The target is a phosphoesterase from the Bacteroidota/Chlorobiota group, possibly a single domain of it.

Target sequence: MKIGLISDTHDHVTNIRKAMSLFRLQGITTLLHAGDFCSPFTVPEFEGFELHAVFGNNDGDAYRILMKMEAIGAEHYAEFASLTFEGRRIALYHGTQEAISEALVKCREYDVVVTGHTHTAFTKSEGKTLWINPGSAHGFGERATVALYDTQTHEAVIAEL

Starting minibinder sequence: MTYVDEYRLKSGREYLIYYSDEEDEDLEEEFEELVEELYDSGEDDFADYLRHLWDLYESNGFYLYVREKSEDDR

Modelled complex:
Amino acid sequence: MKIGLISDTHDHVTNIRKAMSLFRLQGITTLLHAGDFCSPFTVPEFEGFELHAVFGNNDGDAYRILMKMEAIGAEHYAEFASLTFEGRRIALYHGTQEAISEALVKCREYDVVVTGHTHTAFTKSEGKTLWINPGSAHGFGERATVALYDTQTHEAVIAEL
Amino acid sequence: MTYVDEYRLKSGREYLIYYSDEEDEDLEEEFEELVEELYDSGEDDFADYLRHLWDLYESNGFYLYVREKSEDDR
């Protein structure tokens, strides 16, 4: 299956909608969001997907974010999620503390580690573990990105919005 | 006040972004002055972002607050 990876959306409604359209065109129904929504007011834009999310360091209105998540049937894991899709073990963490991100990658317990925070899109192999940062969907005046991960091929692609 | 984000300008100046359900006196005037200053200094991306946030928060019953980061915030 293909999984959509998105992070650091920073209330950018237009780019979130572009991302949702791109994911629908790719036949993607499952999304992982690595945090920094930042307000709860864009959570409804994710309705219709199976959304799994964690908090970023700027997700300050935590209770209202969780209320909006519940309203659309999304799953929120607070600080960290350990997920499995088609036998692939995926860690989802915002990346606020780089030492934690590195430990998740180096422990070799995961096929994929998804982090955000740095707004820098990359994919990097560390043994069997694929470390993916989808970048910032906001873009901050430059590159707005998301990522797509394929559980069958164990490959990821960075896509520009 | 609810903290939402921070933003670093091309110039290196940093701003903190909040919202509140209460509108202070002169809030809109101060906002428009900041946005005008940002456009005049070539910080168009941040000015556009703030106008978007203003509309998003207001449509949800909240008011955007923005202030420059100081030494006390570090």
């Amino acid at each position: 299956m293909k999984i959509g990876l998105i992070s650091d959306t920073h209330d950018h409604v237009t780019n979130i909608r572009k991302a949702m359209s791109l994911f629908r065109l790719q036949g993607i129904t499952t999304l992982l969001h690595a945090g920094d929504f930042c307000s709860p007011f864009t959570v409804p834009e994710f309705e219709g997907f199976e959304l799994h999310a964690v908090f970023g360091n700027n997700d300050g209105d935590a209770y209202r974010i969780l209320m909006k998540m519940e309203a659309i049937g999304a799953e929120h894991y607070a600080e960290f999620a350990s997920l499995t899709f088609e036998g692939r073990r995926i860690a989802l963490y915002h990346g606020t503390q780089e030492a934690i991100s590195e430990a998740l990658v180096k422990c070799r317990e995961y096929d994929v580690v998804v982090t955000g925070h740095t707004h820098t899109a990359f994919t990097k192999s560390e043994g069997k573990t694929l470390w993916i940062n989808p970048g910032s969907a906001h873009g901050f005046g430059e590159r707005a990105t998301v990522a797509l991960y394929d559980t069958q091929t164990h490959e990821a692609v960075i896509a520009e919005l | 006040m609810t903290y939402v984000d921070e933003y670093r300008l091309k110039s290196g100046r940093e701003y903190l972004i909040y919202y509140s359900d209460e509108e202070d006196e002169d809030l809109e005037e101060e906002f428009e002055e900041l946005v005008e200053e940002l456009y005049d200094s070539g910080e168009d991306d941040f000015a556009d972002y703030l106008r978007h946030l203003w509309d998003l928060y207001e449509s949800n019953g909240f008011y955007l607050y923005v202030r420059e980061k100081s030494e006390d915030d570090r």

All structures and binding changes here are predicted by a computational model, not measured.

## Mutant 1: strand 1 and helix 2

What happens when the starting binder, the current lead, receives Y3→V + Y49→H + L56→I + N60→V? It ranks far worse, and the model cannot place it reliably on the target. In the lead, the binder's Y3 hydrogen-bonds to target N58, and its Y49 to the backbone of target H10, while its L56 and N60 touch target F41. Valine cannot replace the Y3 bond and histidine is shorter than tyrosine, but no single mutation can be blamed.

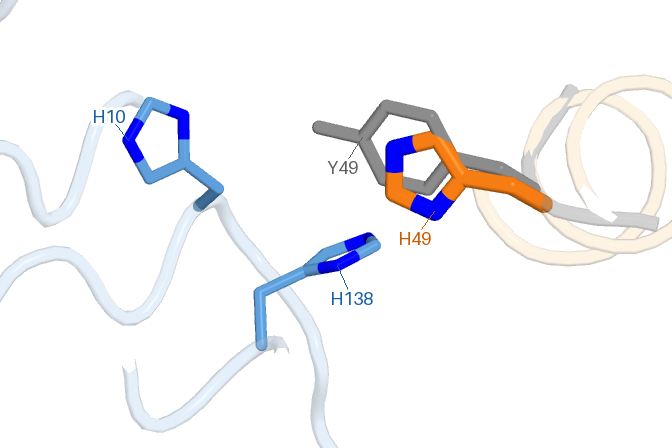
Y49→H overlaid on the lead's pose near target H10 and H138, with the old side chain gray, the new one orange and target residues blue. Dashes in these pictures mark polar contacts in a single prediction; some don't hold up in repeat predictions, and the text doesn't count them.

## Mutant 2: position 2

Does T2→R, in the binder's first strand, change the ranking? The mutant ranks far worse, with no dependable binding arrangement. The original threonine rests against target D61. Arginine might seem a natural partner for that acid, but it is much longer and could be repelled by nearby target R64. Threonine also suits a strand well.

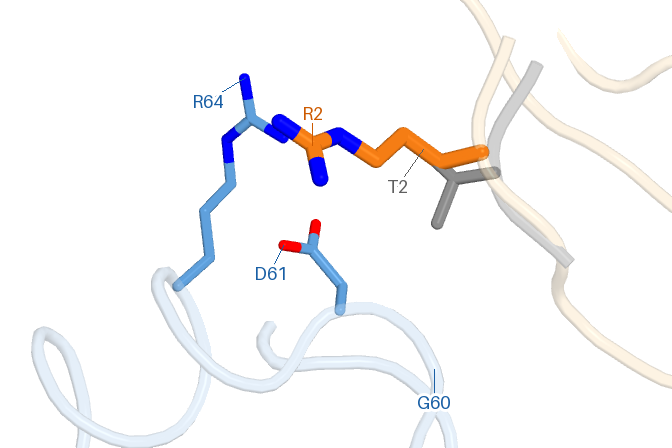
T2→R with target G60, D61 and R64.

## Mutant 3: aspartates and tyrosines

How does the binder fare with D5→L + D45→Y + Y49→F + Y57→F? Far worse than the current lead, and its position on the target is uncertain. The binder's D5 hydrogen-bonds to target H10 and N58, and its Y57 to target D11. Leucine and phenylalanine side chains cannot make these bonds, and Y49 loses its hydroxyl too. Lost polar contacts are a plausible cause, as is crowding where the binder's D45 meets target G141.

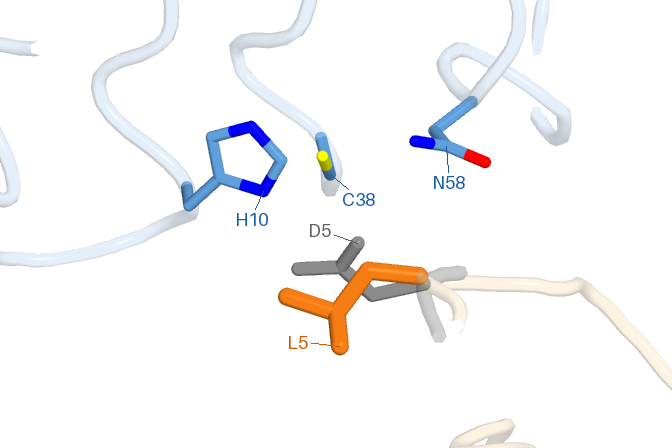
D5→L overlaid on the lead's pose, with target H10, C38 and N58.

## Mutant 4: four hydrophobic residues

What about V4→A + L53→E + L56→I + F62→W? This mutant ranks far worse and finds no convincing fit. The binder's V4 touches target C38, its L53 and L56 lie against target D11, and its F62 meets target F41. Glutamate would put a negative charge beside that aspartate, and tryptophan needs more room than phenylalanine. Either could hurt, but the mutations are not separated here.

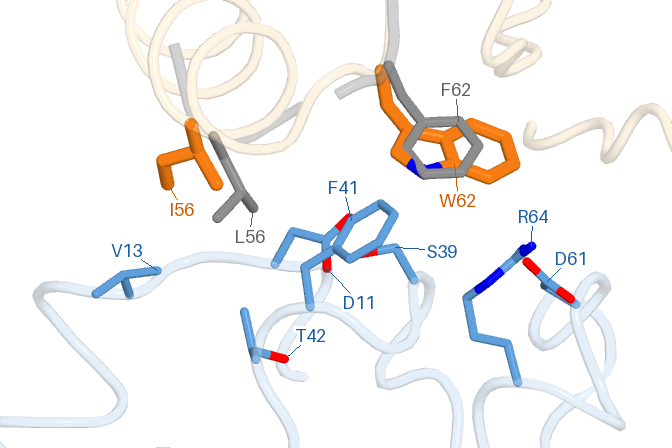
L56→I and F62→W overlaid on the lead's pose, with target residues including D11, V13, F41 and R64.

## Mutant 5: strand 2 and helix 2

Where does Y19→W + Y49→H + H52→V + L56→R land? It ranks far worse, leaving the complex poorly defined. In the lead, the binder's Y19 touches target F41 and hydrogen-bonds to D61, while the binder's H52 bonds to the backbone of target D11. These bonds probably suffer, and arginine at 56 brings a charge toward hydrophobic target V13 and F41. The individual effects remain unknown.

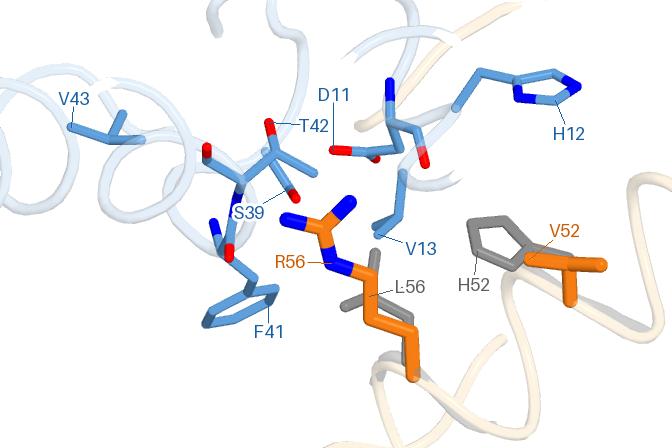
L56→R and H52→V overlaid on the lead's pose, with target residues including D11, V13 and F41.

## Mutant 6: position 56

What does L56→M do on its own, in helix 2? It ranks far worse, and the model no longer settles on a placement. The binder's leucine fits against target D11, V13 and F41. Methionine is also hydrophobic, but unbranched and more flexible, so this spot seems to depend on shape as well as on nonpolar character.

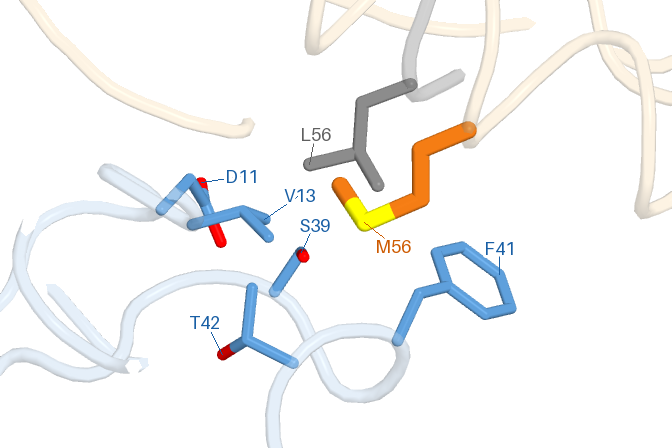
L56→M with target D11, V13, S39, F41 and T42.

## Mutant 7: similar side chains

How do the chemically modest swaps V4→I + D5→N + L56→I + F62→M compare with the current lead? Together they rank far worse, without a trustworthy model of the complex. The binder loses the charge of D5 beside target H10 and the ring of F62 beside target F41. Isoleucine also moves the branch point at 56, consistent with a sensitivity to shape, though it is never tested alone.

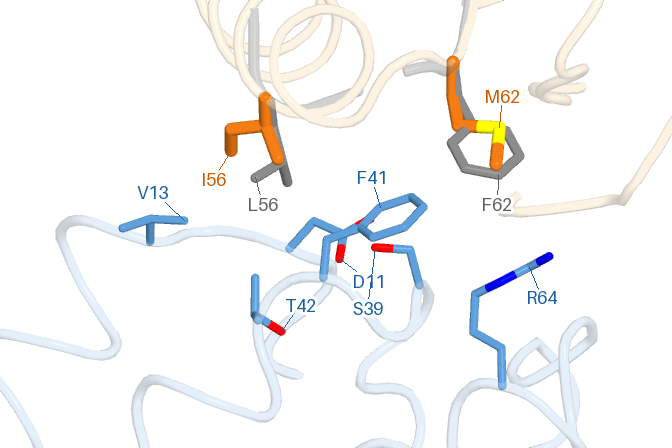
L56→I and F62→M overlaid on the lead's pose, with target residues including V13, F41 and R64.

## Mutant 8: positions 4, 45, 49 and 57

What follows from V4→H + D45→Y + Y49→L + Y57→F? The ranking is far worse, and how the mutant would bind is unclear. As in mutant 3, the binder gives up the tyrosine hydroxyls facing target H10 and D11 and adds bulk by target G141. Keeping the binder's D5 does not rescue this combination, which also enlarges the side chain next to target C38.

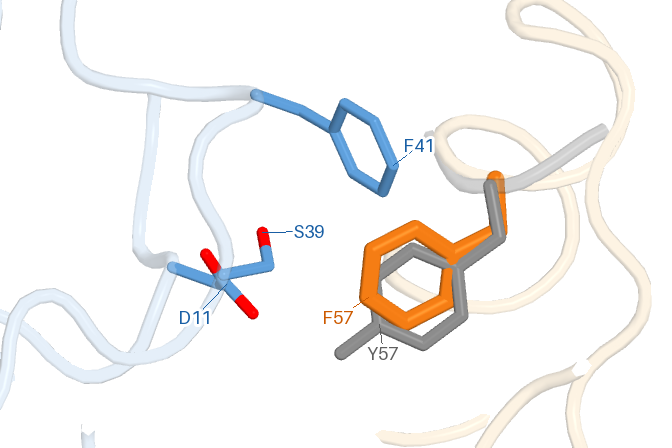
Y57→F overlaid on the lead's pose, with target D11, S39 and F41.

## Mutant 9: position 4

What does V4→A do alone, in strand 1? It ranks better and becomes the current lead. Valine sat against target C38, whereas alanine only grazes C38 and N58. Elsewhere, the binder's H52 gains a hydrogen bond to the backbone of target V13, while its Y57 loses the one to target D11. The smaller side chain may let the binder settle differently. This also suggests that mutant 4 suffered from its other mutations.

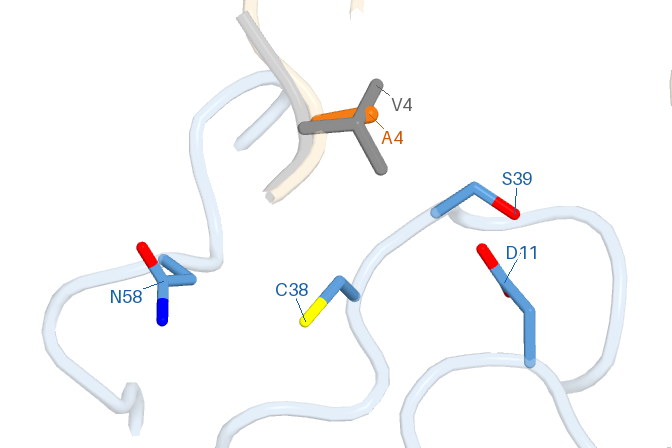
V4→A with target D11, C38, S39 and N58.

## Mutant 10: strand 1 and a loop

How does the A4 lead respond to Y3→F + E6→I + Y7→E + F62→L? The result ranks far worse. At binder position 3, the hydrogen bond to target N58 disappears, and position 6 loses its faint contact with that residue. The binder's E7 still touches target F140, but without a ring, and its L62 keeps target F41 but loses R64. The binder's Y19 and D45 also lose some contact. New contacts along helix 2, including the restored bond from Y57 to target D11, apparently do not compensate.

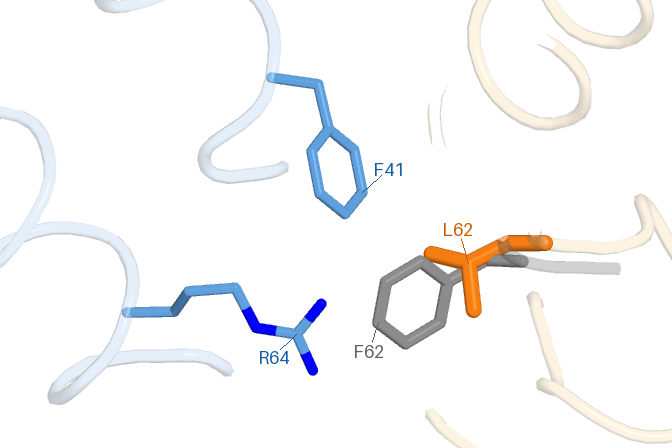
F62→L with target F41 and R64.

## Mutant 11: positions 19, 53, 57 and 62

What is the effect of Y19→H + L53→F + Y57→L + F62→G? This combination ranks far worse and cannot be positioned with confidence. The binder's Y19, Y57 and F62 all touch target F41 in the lead, and each becomes smaller, while position 53 grows beside target D11. Dismantling the aromatic cluster around F41 is a likely, but unisolated, cause.

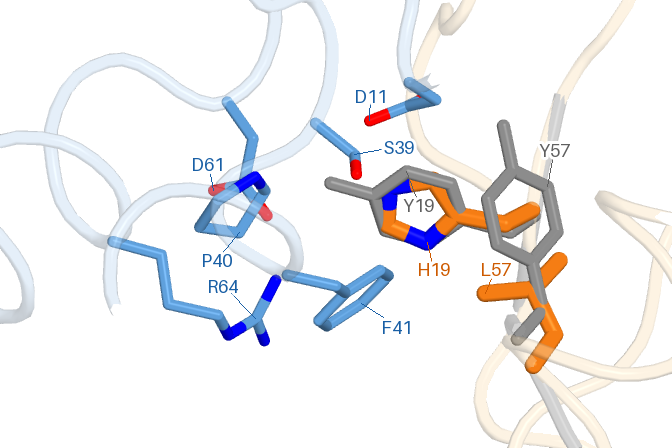
Y19→H and Y57→L overlaid on the lead's pose, with target residues including S39, F41, D61 and R64.

## Mutant 12: position 5

Does D5→S, in strand 1, matter? It ranks worse than the current lead. The binder's aspartate touches and hydrogen-bonds to target H10, while serine contacts target C38 and N58 instead. The binder's Y57 regains its bond to target D11, yet this is not enough. The reach and charge of aspartate probably make it the better partner for the histidine.

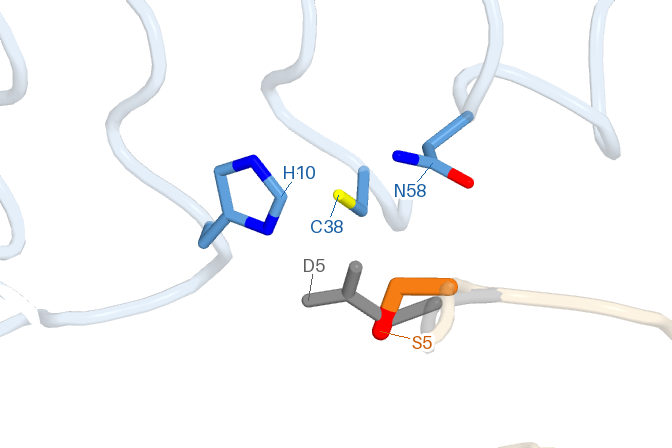
D5→S with target H10, C38 and N58.

## Mutant 13: position 21

What comes of D21→E, in a binder loop? The two designs rank about the same, so the current lead stays. Aspartate has no lasting contact with the target, but the longer glutamate forms a salt bridge with target R64, and the binder's D5 picks up target C38. An exposed ion pair may add little because water competes for both charges.

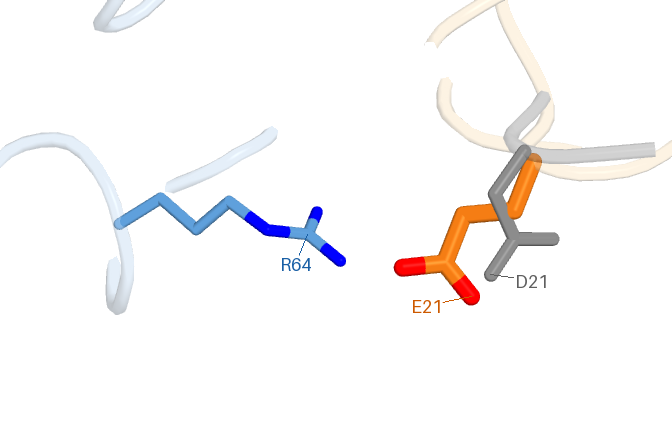
D21→E with target R64.

## Mutant 14: position 52

How does H52→Y, in helix 2, perform? This one ranks worse. The binder's histidine hydrogen-bonds to the backbone of target D11 and V13. Tyrosine keeps the bond and contact with V13, but loses the D11 bond without finding a new partner, which may explain the decline.

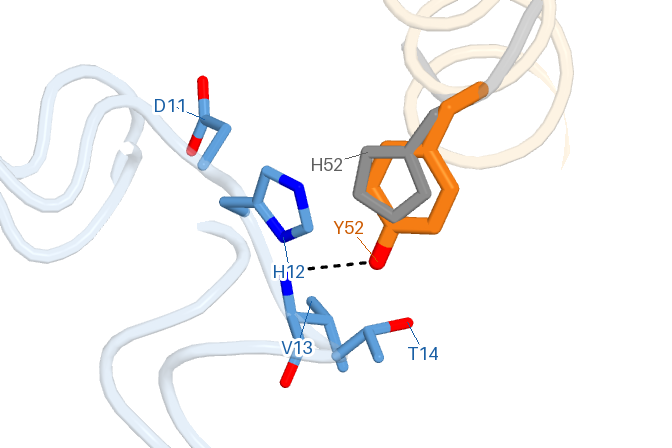
H52→Y with target D11, H12, V13 and T14.

## Mutant 15: strand 1 and helix 2

What happens with D5→P + L53→A + L56→F + N60→D? The mutant ranks far worse, and the prediction offers no firm placement. Proline removes the binder's side-chain bond to target H10 and may distort the strand. In helix 2, alanine offers less surface to target D11, phenylalanine may crowd target V13 and F41, and aspartate adds a charge beside F41. Any of these could contribute.

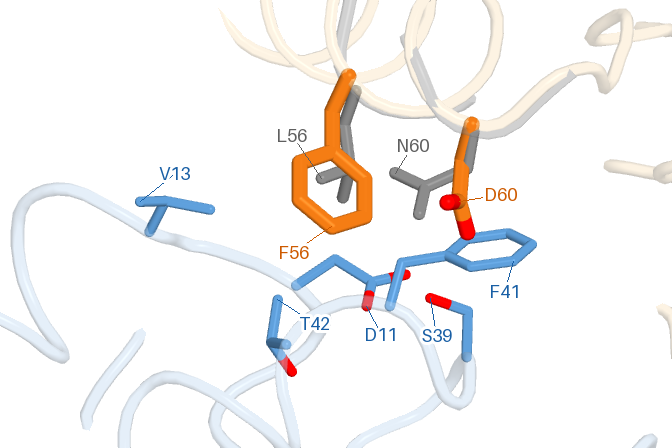
L56→F and N60→D overlaid on the lead's pose, with target D11, V13, S39, F41 and T42.

## Mutant 16: both helices

How does S41→L + H52→E + L53→V + N60→E compare with the current lead? It ranks better and takes over as lead. The binder's E52 trades histidine's backbone bonds for a hydrogen bond to target T14, a replacement that tyrosine lacked. Its E60 keeps the contact with target F41 and adds a salt bridge to K68. Its V53 only brushes target D11, and position 41, in helix 1, has no sustained target contact before or after.

Elsewhere, the binder's D5, Y7 and Y49 gain contacts with target C38, H138 and H12, respectively, while its Y3 and D45 lose their close fit against target N58 and G141. The new polar contacts may help, but the gain belongs to the whole set.

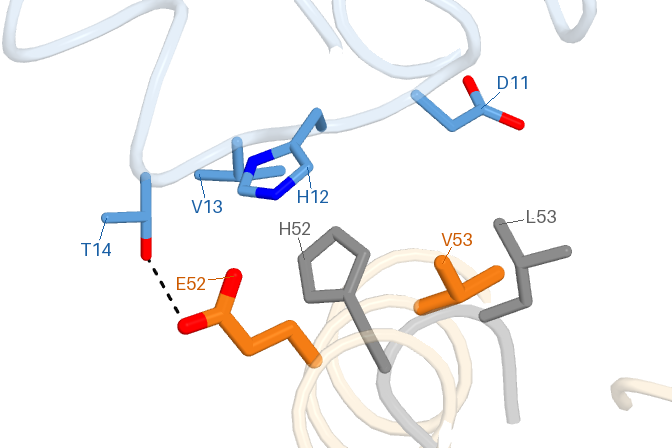
H52→E and L53→V with target D11, H12, V13 and T14.

## What the predictions favor

The best design is mutant 16, carrying V4→A + S41→L + H52→E + L53→V + N60→E. It ranks far better than the start, and its interface is predicted with confidence.

Final sequence: MTYADEYRLKSGREYLIYYSDEEDEDLEEEFEELVEELYDLGEDDFADYLREVWDLYESEGFYLYVREKSEDDR

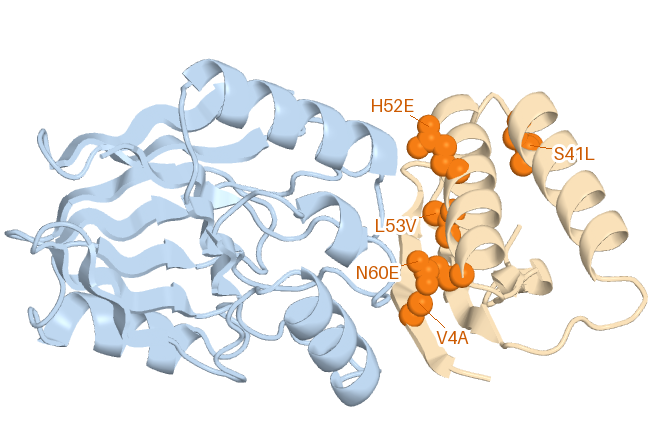
The final complex, with the target pale blue, the binder pale orange and side chains that differ from the start as orange spheres.

The predictions favor surrounding target F41 with the binder's aromatic Y19, Y57 and F62, plus a leucine at 56 that also meets target V13. Hydrogen bonds accompany this packing: binder D5 and Y49 to target H10, Y19 to target D61, and Y57 to target D11. The binder's Y7 covers target H138 and F140. Single mutations support threonine at 2, a small alanine at 4, aspartate at 5 and leucine at 56, while the case for the aromatic residues rests on contacts and combined mutations.

Glutamates at binder positions 52 and 60, reaching target T14 and K68, are favored together with L41 and V53, although an added salt bridge at 21 brings no clear predicted gain. The predictions argue against arginine at 2, serine at 5, tyrosine at 52, reshaping L56 even to methionine, and stripping several rings or hydrogen-bonding groups from the interface at once.